# Side-chain changes in a minibinder against a DUF2007 protein

The target is a DUF2007 domain-containing protein from Actinomycetota, possibly a single domain of it: MTTAEWQVLTALPHTIAVLLCGALRAEGLRAELERDALGVVYGLNSGGHATRVLVHPDDARPAFELLAELETPV

The starting design is a 75-residue minibinder: SSFLERLLEGMSDDELAELIVYFGEYLRRSPGSRATLAIILRIVRDSKRVLRRRGARRLVRYAEVIERRIRRRLQ

Here is the predicted structure of the unmutated complex.
């Protein structure tokens, strides 16, 4: 299975996406980054949701649960 | 907090400072979705905890300023 078949967890500014991906991996989940193709081609790094965080389908439920926890303001 | 704080503990004070500065710049340029702001808040809080344990008092104070800015937007 290639990452092209993985579940999109969320899209975030690149630096934040990198940290989320690292945190997911630290929890033992299979996560990868995928930059928005339009942003890469046109060089549009305006700080929008330019980077997707992908997770393996088998890890989707725990990944979404972790994301929901992170999205709850502390 | 163990998964995010563990990642941040692997970063130097300088790397943590650069990260917090990046969030300050992000906040100046973007309103940020509530979801994104919540994630940033958690990162800043955990960075502050790491920096506090290291005795990096100036960086802790700066992280507190950034924390307050994020909380204000979430109100």
């Amino acid at each position: 299975m290639t990452t092209a078949e993985w579940q999109v967890l969320t899209a975030l500014p690149h630096t934040i996406a990198v940290l989320l991906c690292g945190a997911l991996r630290a929890e033992g989940l299979r996560a990868e980054l995928e930059r928005d193709a339009l942003g890469v081609v046109y060089g549009l790094n305006s700080g929008g949701h330019a980077t997707r965080v992908l997770v393996h389908p088998d890890d989707a439920r725990p990944a979404f649960e972790l994301l929901a926890e992170l999205e709850t303001p502390v | 907090s163990s998964f995010l704080e563990r990642l941040l503990e692997g970063m130097s004070d300088d790397e943590l400072a650069e990260l917090i500065v990046y969030f300050g710049e992000y906040l100046r340029r973007s309103p940020g979705s509530r979801a994104t702001l919540a994630i940033i808040l958690r990162i800043v809080r955990d960075s502050k905890r790491v920096l506090r344990r290291r005795g990096a008092r100036r960086l802790v104070r700066y992280a507190e300023v950034i924390e307050r800015r994020i909380r204000r937007r979430l109100q």

The site spans two target helices, one bearing Ile16, Leu19 and Ala23, the other Leu66, Leu70 and Glu71. It also includes the target's Leu12, Pro13 and C-terminal tail, Thr72 to Val74. All four binder helices touch this largely nonpolar surface. Every structure and binding effect described here is computed, and none is measured. Each trial alters the parent sequence, meaning the best design so far.

Trial 1. F3L and I39L alter binder Phe3, which rests on target Ala23, Glu27, Leu66 and Leu70, and binder Ile39, which meets target Leu12, Leu70 and Glu71. The pair is predicted to weaken binding and is discarded. Leu3 loses target Leu66 and Leu70, while Leu39 trades target Glu71 for Ile16. Leucine may be too small to bridge both helices from position 3, but either change could be responsible.

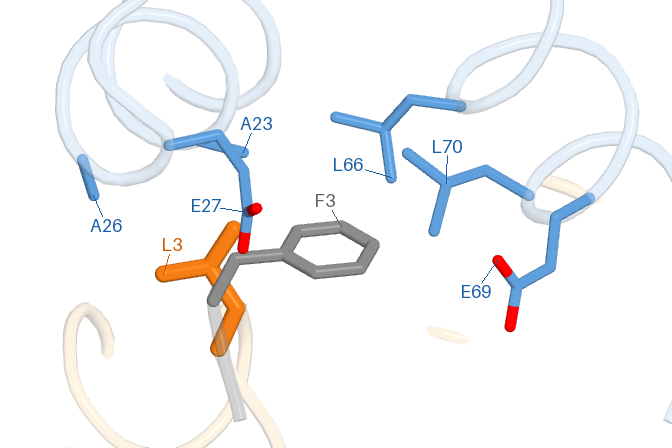
F3L near target Ala23, Glu27, Leu66 and Leu70, with the old side chain gray, the new one orange and target residues blue. Throughout, dashed lines are the polar contacts of just the one model drawn; the discussion ignores those that don't recur across predictions.

Trial 2. A38V enlarges an alanine in binder helix 3 that touches target Glu71 and Pro73. For this variant, predicted affinity declines sharply, and the parent sequence stands. Val38 keeps only Glu71, and binder Ala35 and Ile39 also lose contacts. Valine's branch so near the backbone may fit this helical position poorly.

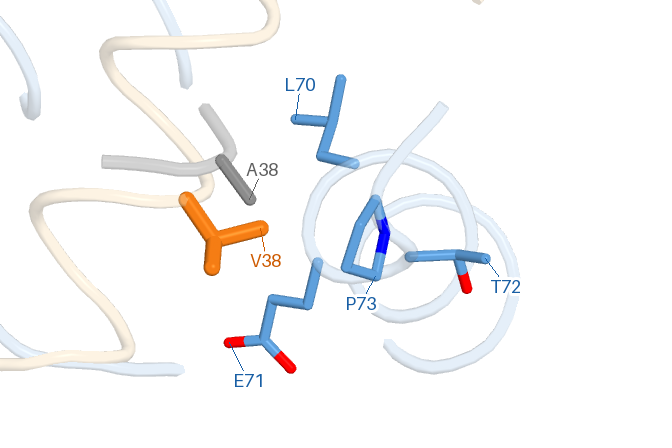
A38V beside target Leu70, Glu71, Thr72 and Pro73.

Trial 3. L4Q puts a polar amide in binder helix 1, where Leu4 touches target Ala23. The prediction places it far below the parent sequence, so leucine stays. No reliable bound arrangement emerges, although the loss of nonpolar surface is a plausible cause.

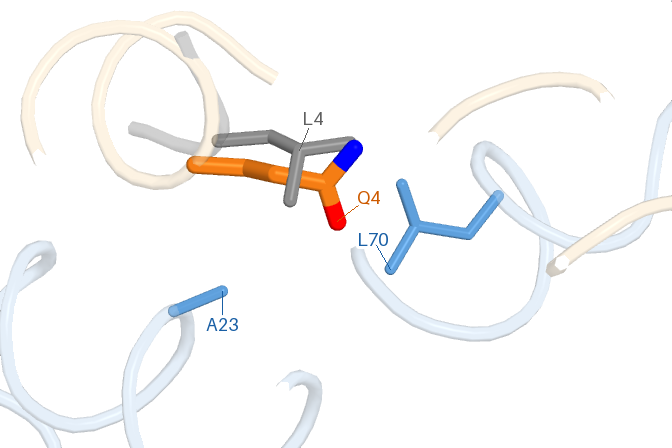
L4Q, laid onto the parent sequence's pose, near target Ala23 and Leu70.

Trial 4. R71M replaces the arginine in binder helix 4 that hydrogen-bonds to the backbone of target Val74. Were the binder to take on this change, the expected result would be a large loss of binding, so it is dropped. Met71 makes no lasting contact, probably because it cannot donate that bond. Binder Arg45 bonds to Val74 instead, apparently without compensating.

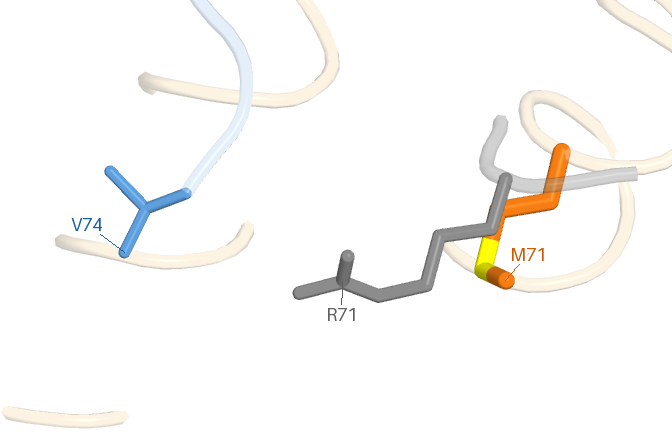
R71M near target Val74.

Trial 5. Y26W enlarges a ring in binder helix 2 that lies against target Pro13. Given this change, the variant is expected to roughly equal the parent sequence, which is retained. Trp26 still meets Pro13, suggesting that either aromatic face can cover the proline.

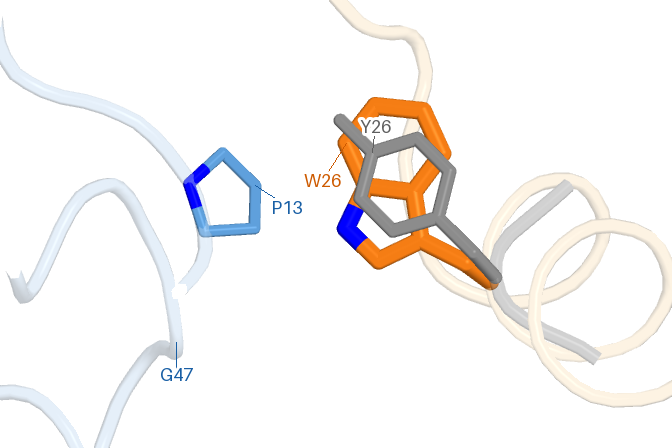
Y26W with target Pro13 and Gly47.

Trial 6. L41Y replaces a leucine in binder helix 3 that contacts target Val74. It is predicted to weaken binding greatly and is set aside. Tyr41 only grazes Val74, and binder Arg45 and Arg71 both lose their hold on it. The bulky ring may displace the target's tail.

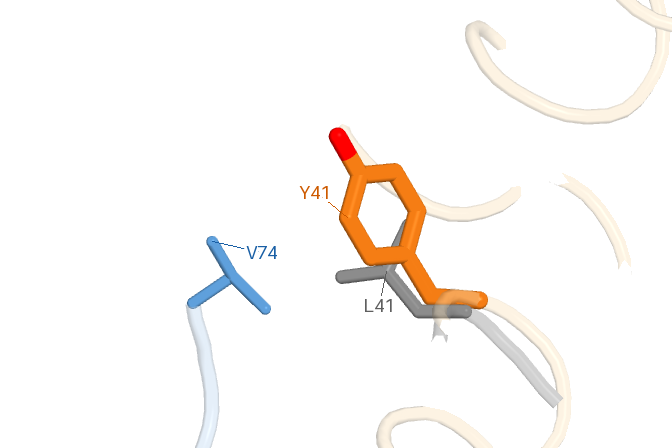
L41Y beside target Val74.

Trial 7. Y22R and R42S alter binder Tyr22, which touches target Thr15, and binder Arg42, which bonds to the backbone of target Glu69 and Thr72 and lies along Leu70 and Val74. Predicted affinity falls steeply, and neither change is kept. Arg22 scarcely reaches Thr15, while Ser42 contacts only Leu70, bonding to its backbone. Serine is probably too short to secure the tail, though its effect is not isolated.

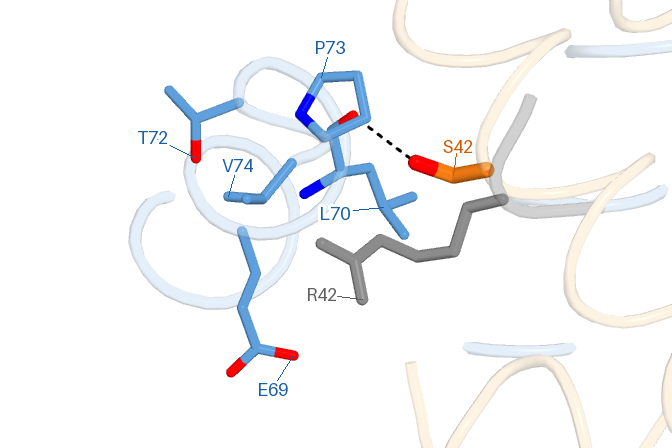
R42S with target Glu69, Leu70, Thr72, Pro73 and Val74.

Trial 8. R71F puts an aromatic ring in place of the binder arginine bonded to target Val74. The calculation ranks it far below the parent sequence, and arginine remains. Phe71 merely brushes Val74. Like methionine, it lacks a side-chain hydrogen-bond donor, which likely explains both results.

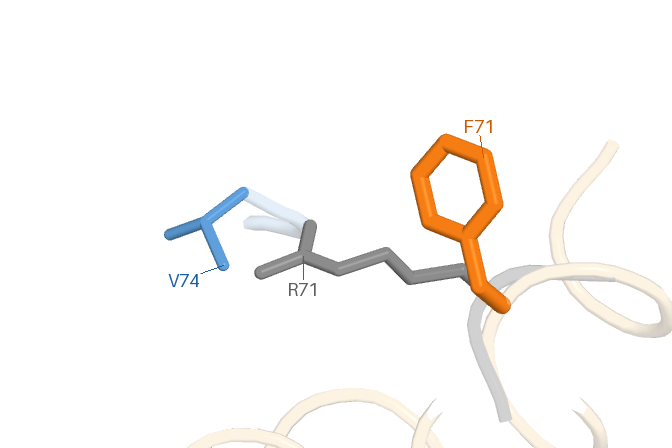
R71F near target Val74.

Trial 9. I40Y replaces an isoleucine in binder helix 3 that sits against target Ile16. Adopting it would leave predicted binding about the same, so the parent sequence stands. Tyr40 still meets Ile16, while binder Tyr22 shifts from target Thr15 to Pro13. Contacts gained and lost around the interface may cancel.

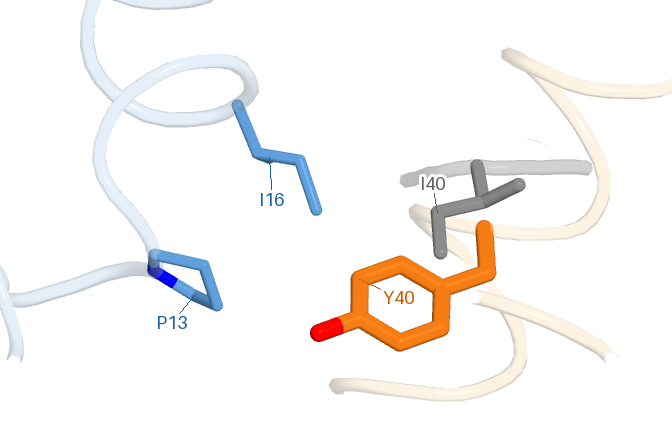
I40Y with target Pro13 and Ile16.

Trial 10. L19E and R45L alter binder Leu19, which faces the target's own Leu19, and binder Arg45, which touches target Val74. The variant is expected to fall short of the parent sequence and is dropped. Glu19 still meets the target leucine, but Leu45 hardly reaches Val74. The cost could come from placing a charge against nonpolar surface, shortening residue 45, or both.

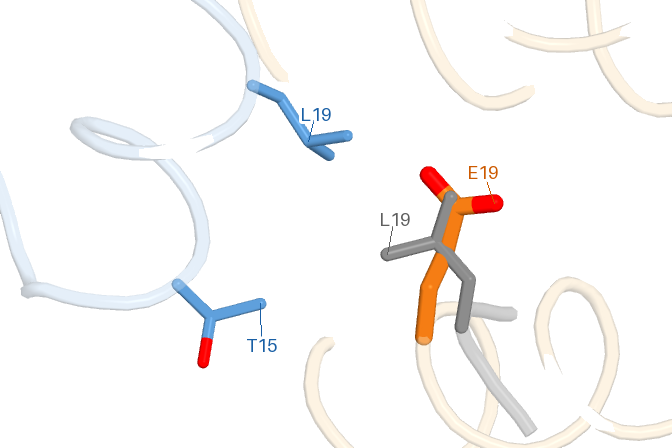
Binder change L19E beside target Thr15 and Leu19.

Trial 11. A38L lengthens the binder alanine next to target Glu71 and Pro73. It is predicted to strengthen binding and enters the parent sequence. Leu38 keeps both contacts, while binder Leu4 gains target Leu70 and binder Leu7 gains target Ala23. Those gains also appear with valine, so they do not explain the improvement. More likely, leucine suits the helix better and, branching farther out, adds bulk without losing Pro73.

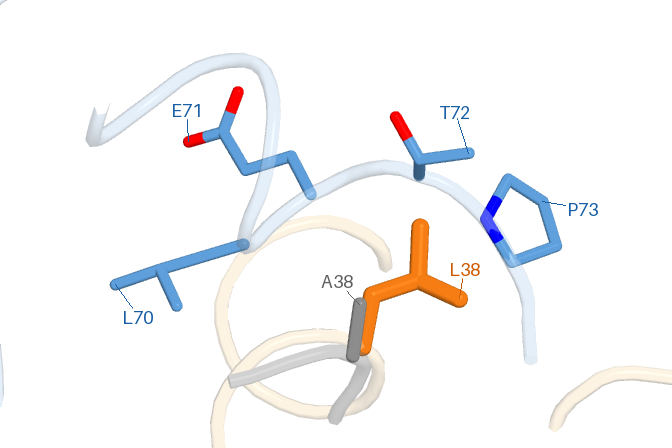
A38L beside target Leu70, Glu71, Thr72 and Pro73.

Trial 12. G32V alters a binder loop glycine that has no persistent contact with the target. For this variant, computed affinity declines, and glycine stays. Val32 also has no stable partner, so contacts do not explain the result. The loop may need glycine's backbone freedom.

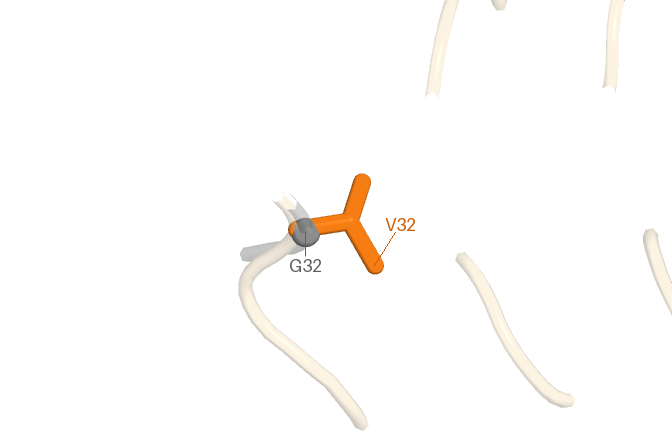
G32V, with no target residue close enough to be drawn.

Trial 13. F3Q and T36N replace binder Phe3, which spans both target helices, and binder Thr36, which now touches target Pro13. The prediction puts the pair far below the parent sequence, and both are discarded. The complex cannot be modelled with confidence. Losing the bridging ring is a plausible cause, but T36N may contribute.

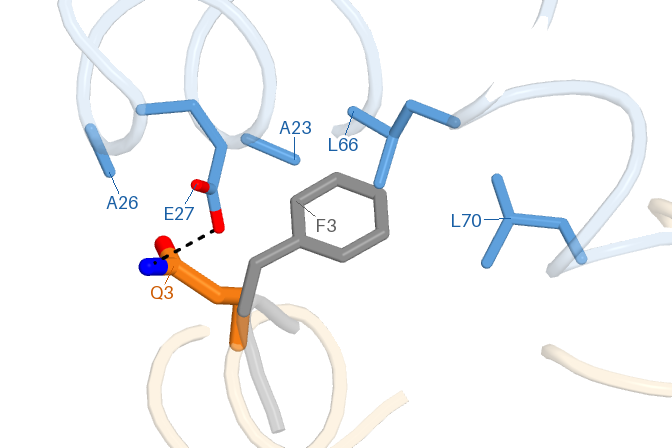
F3Q with target Ala23, Glu27, Leu66 and Leu70.

Trial 14. I39M puts a flexible, unbranched chain where binder Ile39 meets target Leu12, Leu70 and Glu71. Were the binder to adopt it, a large loss of binding would be expected, so isoleucine is kept. No dependable structure is available to show why. Since both residues are nonpolar, shape probably matters here.

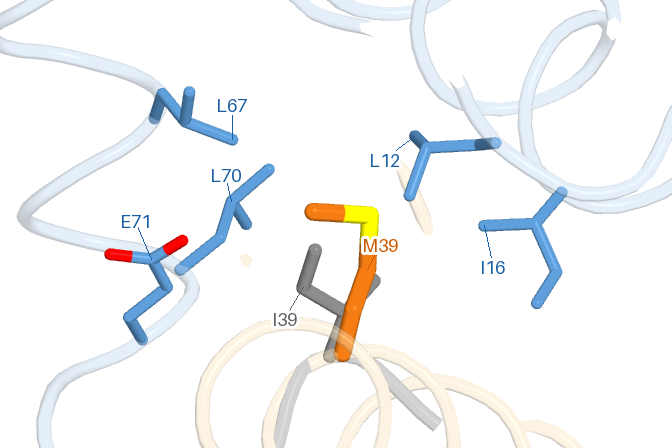
I39M among target Leu12, Ile16, Leu67, Leu70 and Glu71.

Trial 15. S1G and L19Q alter binder Ser1, which skims target Glu69, and binder Leu19, which rests on target Leu19. Given both changes, predicted binding falls far short of the parent sequence, and neither is retained. Gly1 still skims Glu69, whereas Gln19 leaves the target leucine for Thr15. Together with trial 10, this suggests that position 19 prefers a nonpolar residue, though neither trial isolates it.

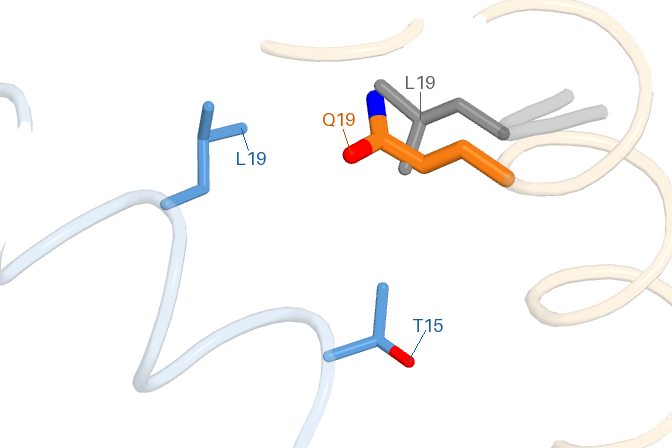
Binder change L19Q near target Thr15 and Leu19.

Trial 16. F3D and R71K replace the binder's helix-bridging phenylalanine and its arginine bonded to target Val74. The pair is predicted to weaken binding severely and is rejected. The bound arrangement is too uncertain to assign contacts. Aspartate probably suits the patch of target leucines and Glu27 poorly, and whether lysine alone could replace arginine remains unknown.

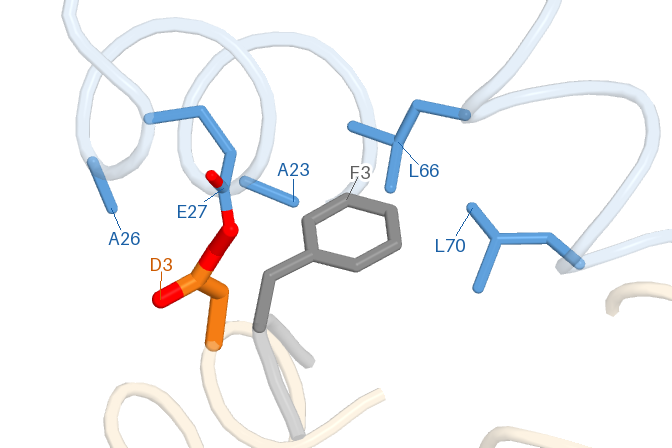
F3D with target Ala23, Glu27, Leu66 and Leu70.

Trial 17. L7F and F23L alter binder Leu7, which lies on target Leu19, Gly22 and Ala23, and binder Phe23, which touches target Ile16. Predicted affinity improves, and both changes join A38L in the parent sequence. Phe7 keeps the old contacts and reaches target Ala26, while Leu23 holds Ile16. Binder Leu8 and Tyr22 gain target Leu19 and Ile16, respectively. The small glycine and alanines may offer a flat bed for the ring, but the credit cannot be divided between the changes.

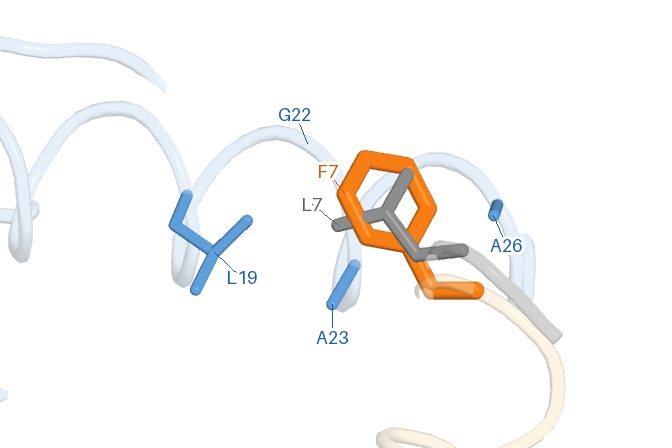
L7F against target Leu19, Gly22, Ala23 and Ala26.

Trial 18. Y26F removes the hydroxyl from binder Tyr26, which now touches target Pro13 and Gly47. The calculation places it about level with the parent sequence, so tyrosine remains. Phe26 keeps Pro13 but loses Gly47. As with tryptophan, a ring against the proline seems sufficient.

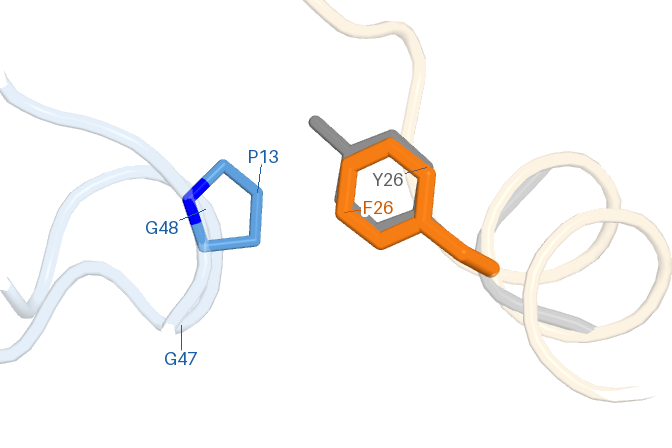
Y26F with target Pro13, Gly47 and Gly48.

The best design carries L7F, F23L and A38L, has a confidently modelled interface, and is predicted to bind far better than the starting design: SSFLERFLEGMSDDELAELIVYLGEYLRRSPGSRATLLIILRIVRDSKRVLRRRGARRLVRYAEVIERRIRRRLQ

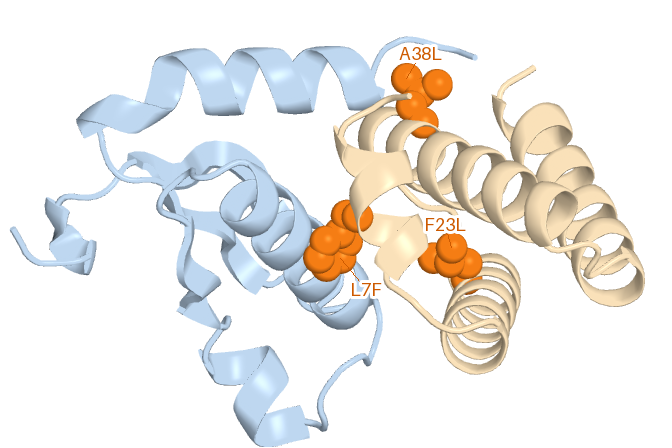
The final complex, with the target pale blue, the binder pale orange and the side chains changed by L7F, F23L and A38L as orange spheres.

For this target, the predictions favor a broad, closely fitted nonpolar face. In binder helix 1, that means Phe3 bridging the target helices, leucine at position 4, and Phe7 over target Gly22, Ala23 and Ala26, a choice tested only alongside binder Leu23. In helix 2, they favor leucine at position 19 and accept tyrosine, tryptophan or phenylalanine at position 26. Helix 3 does best with Leu38 and Ile39 near target Glu71, while position 40 tolerates tyrosine. The target's C-terminal end appears best held by binder Leu41 and by backbone hydrogen bonds from binder Arg42 and Arg71.

The predictions disfavor glutamine at binder position 4, valine at 32 or 38, methionine at 39, tyrosine at 41 and nonpolar replacements at 71. On the weaker evidence of paired changes, they also argue against polar or charged residues at positions 3 and 19, and against shortening the arginines at 42 and 45.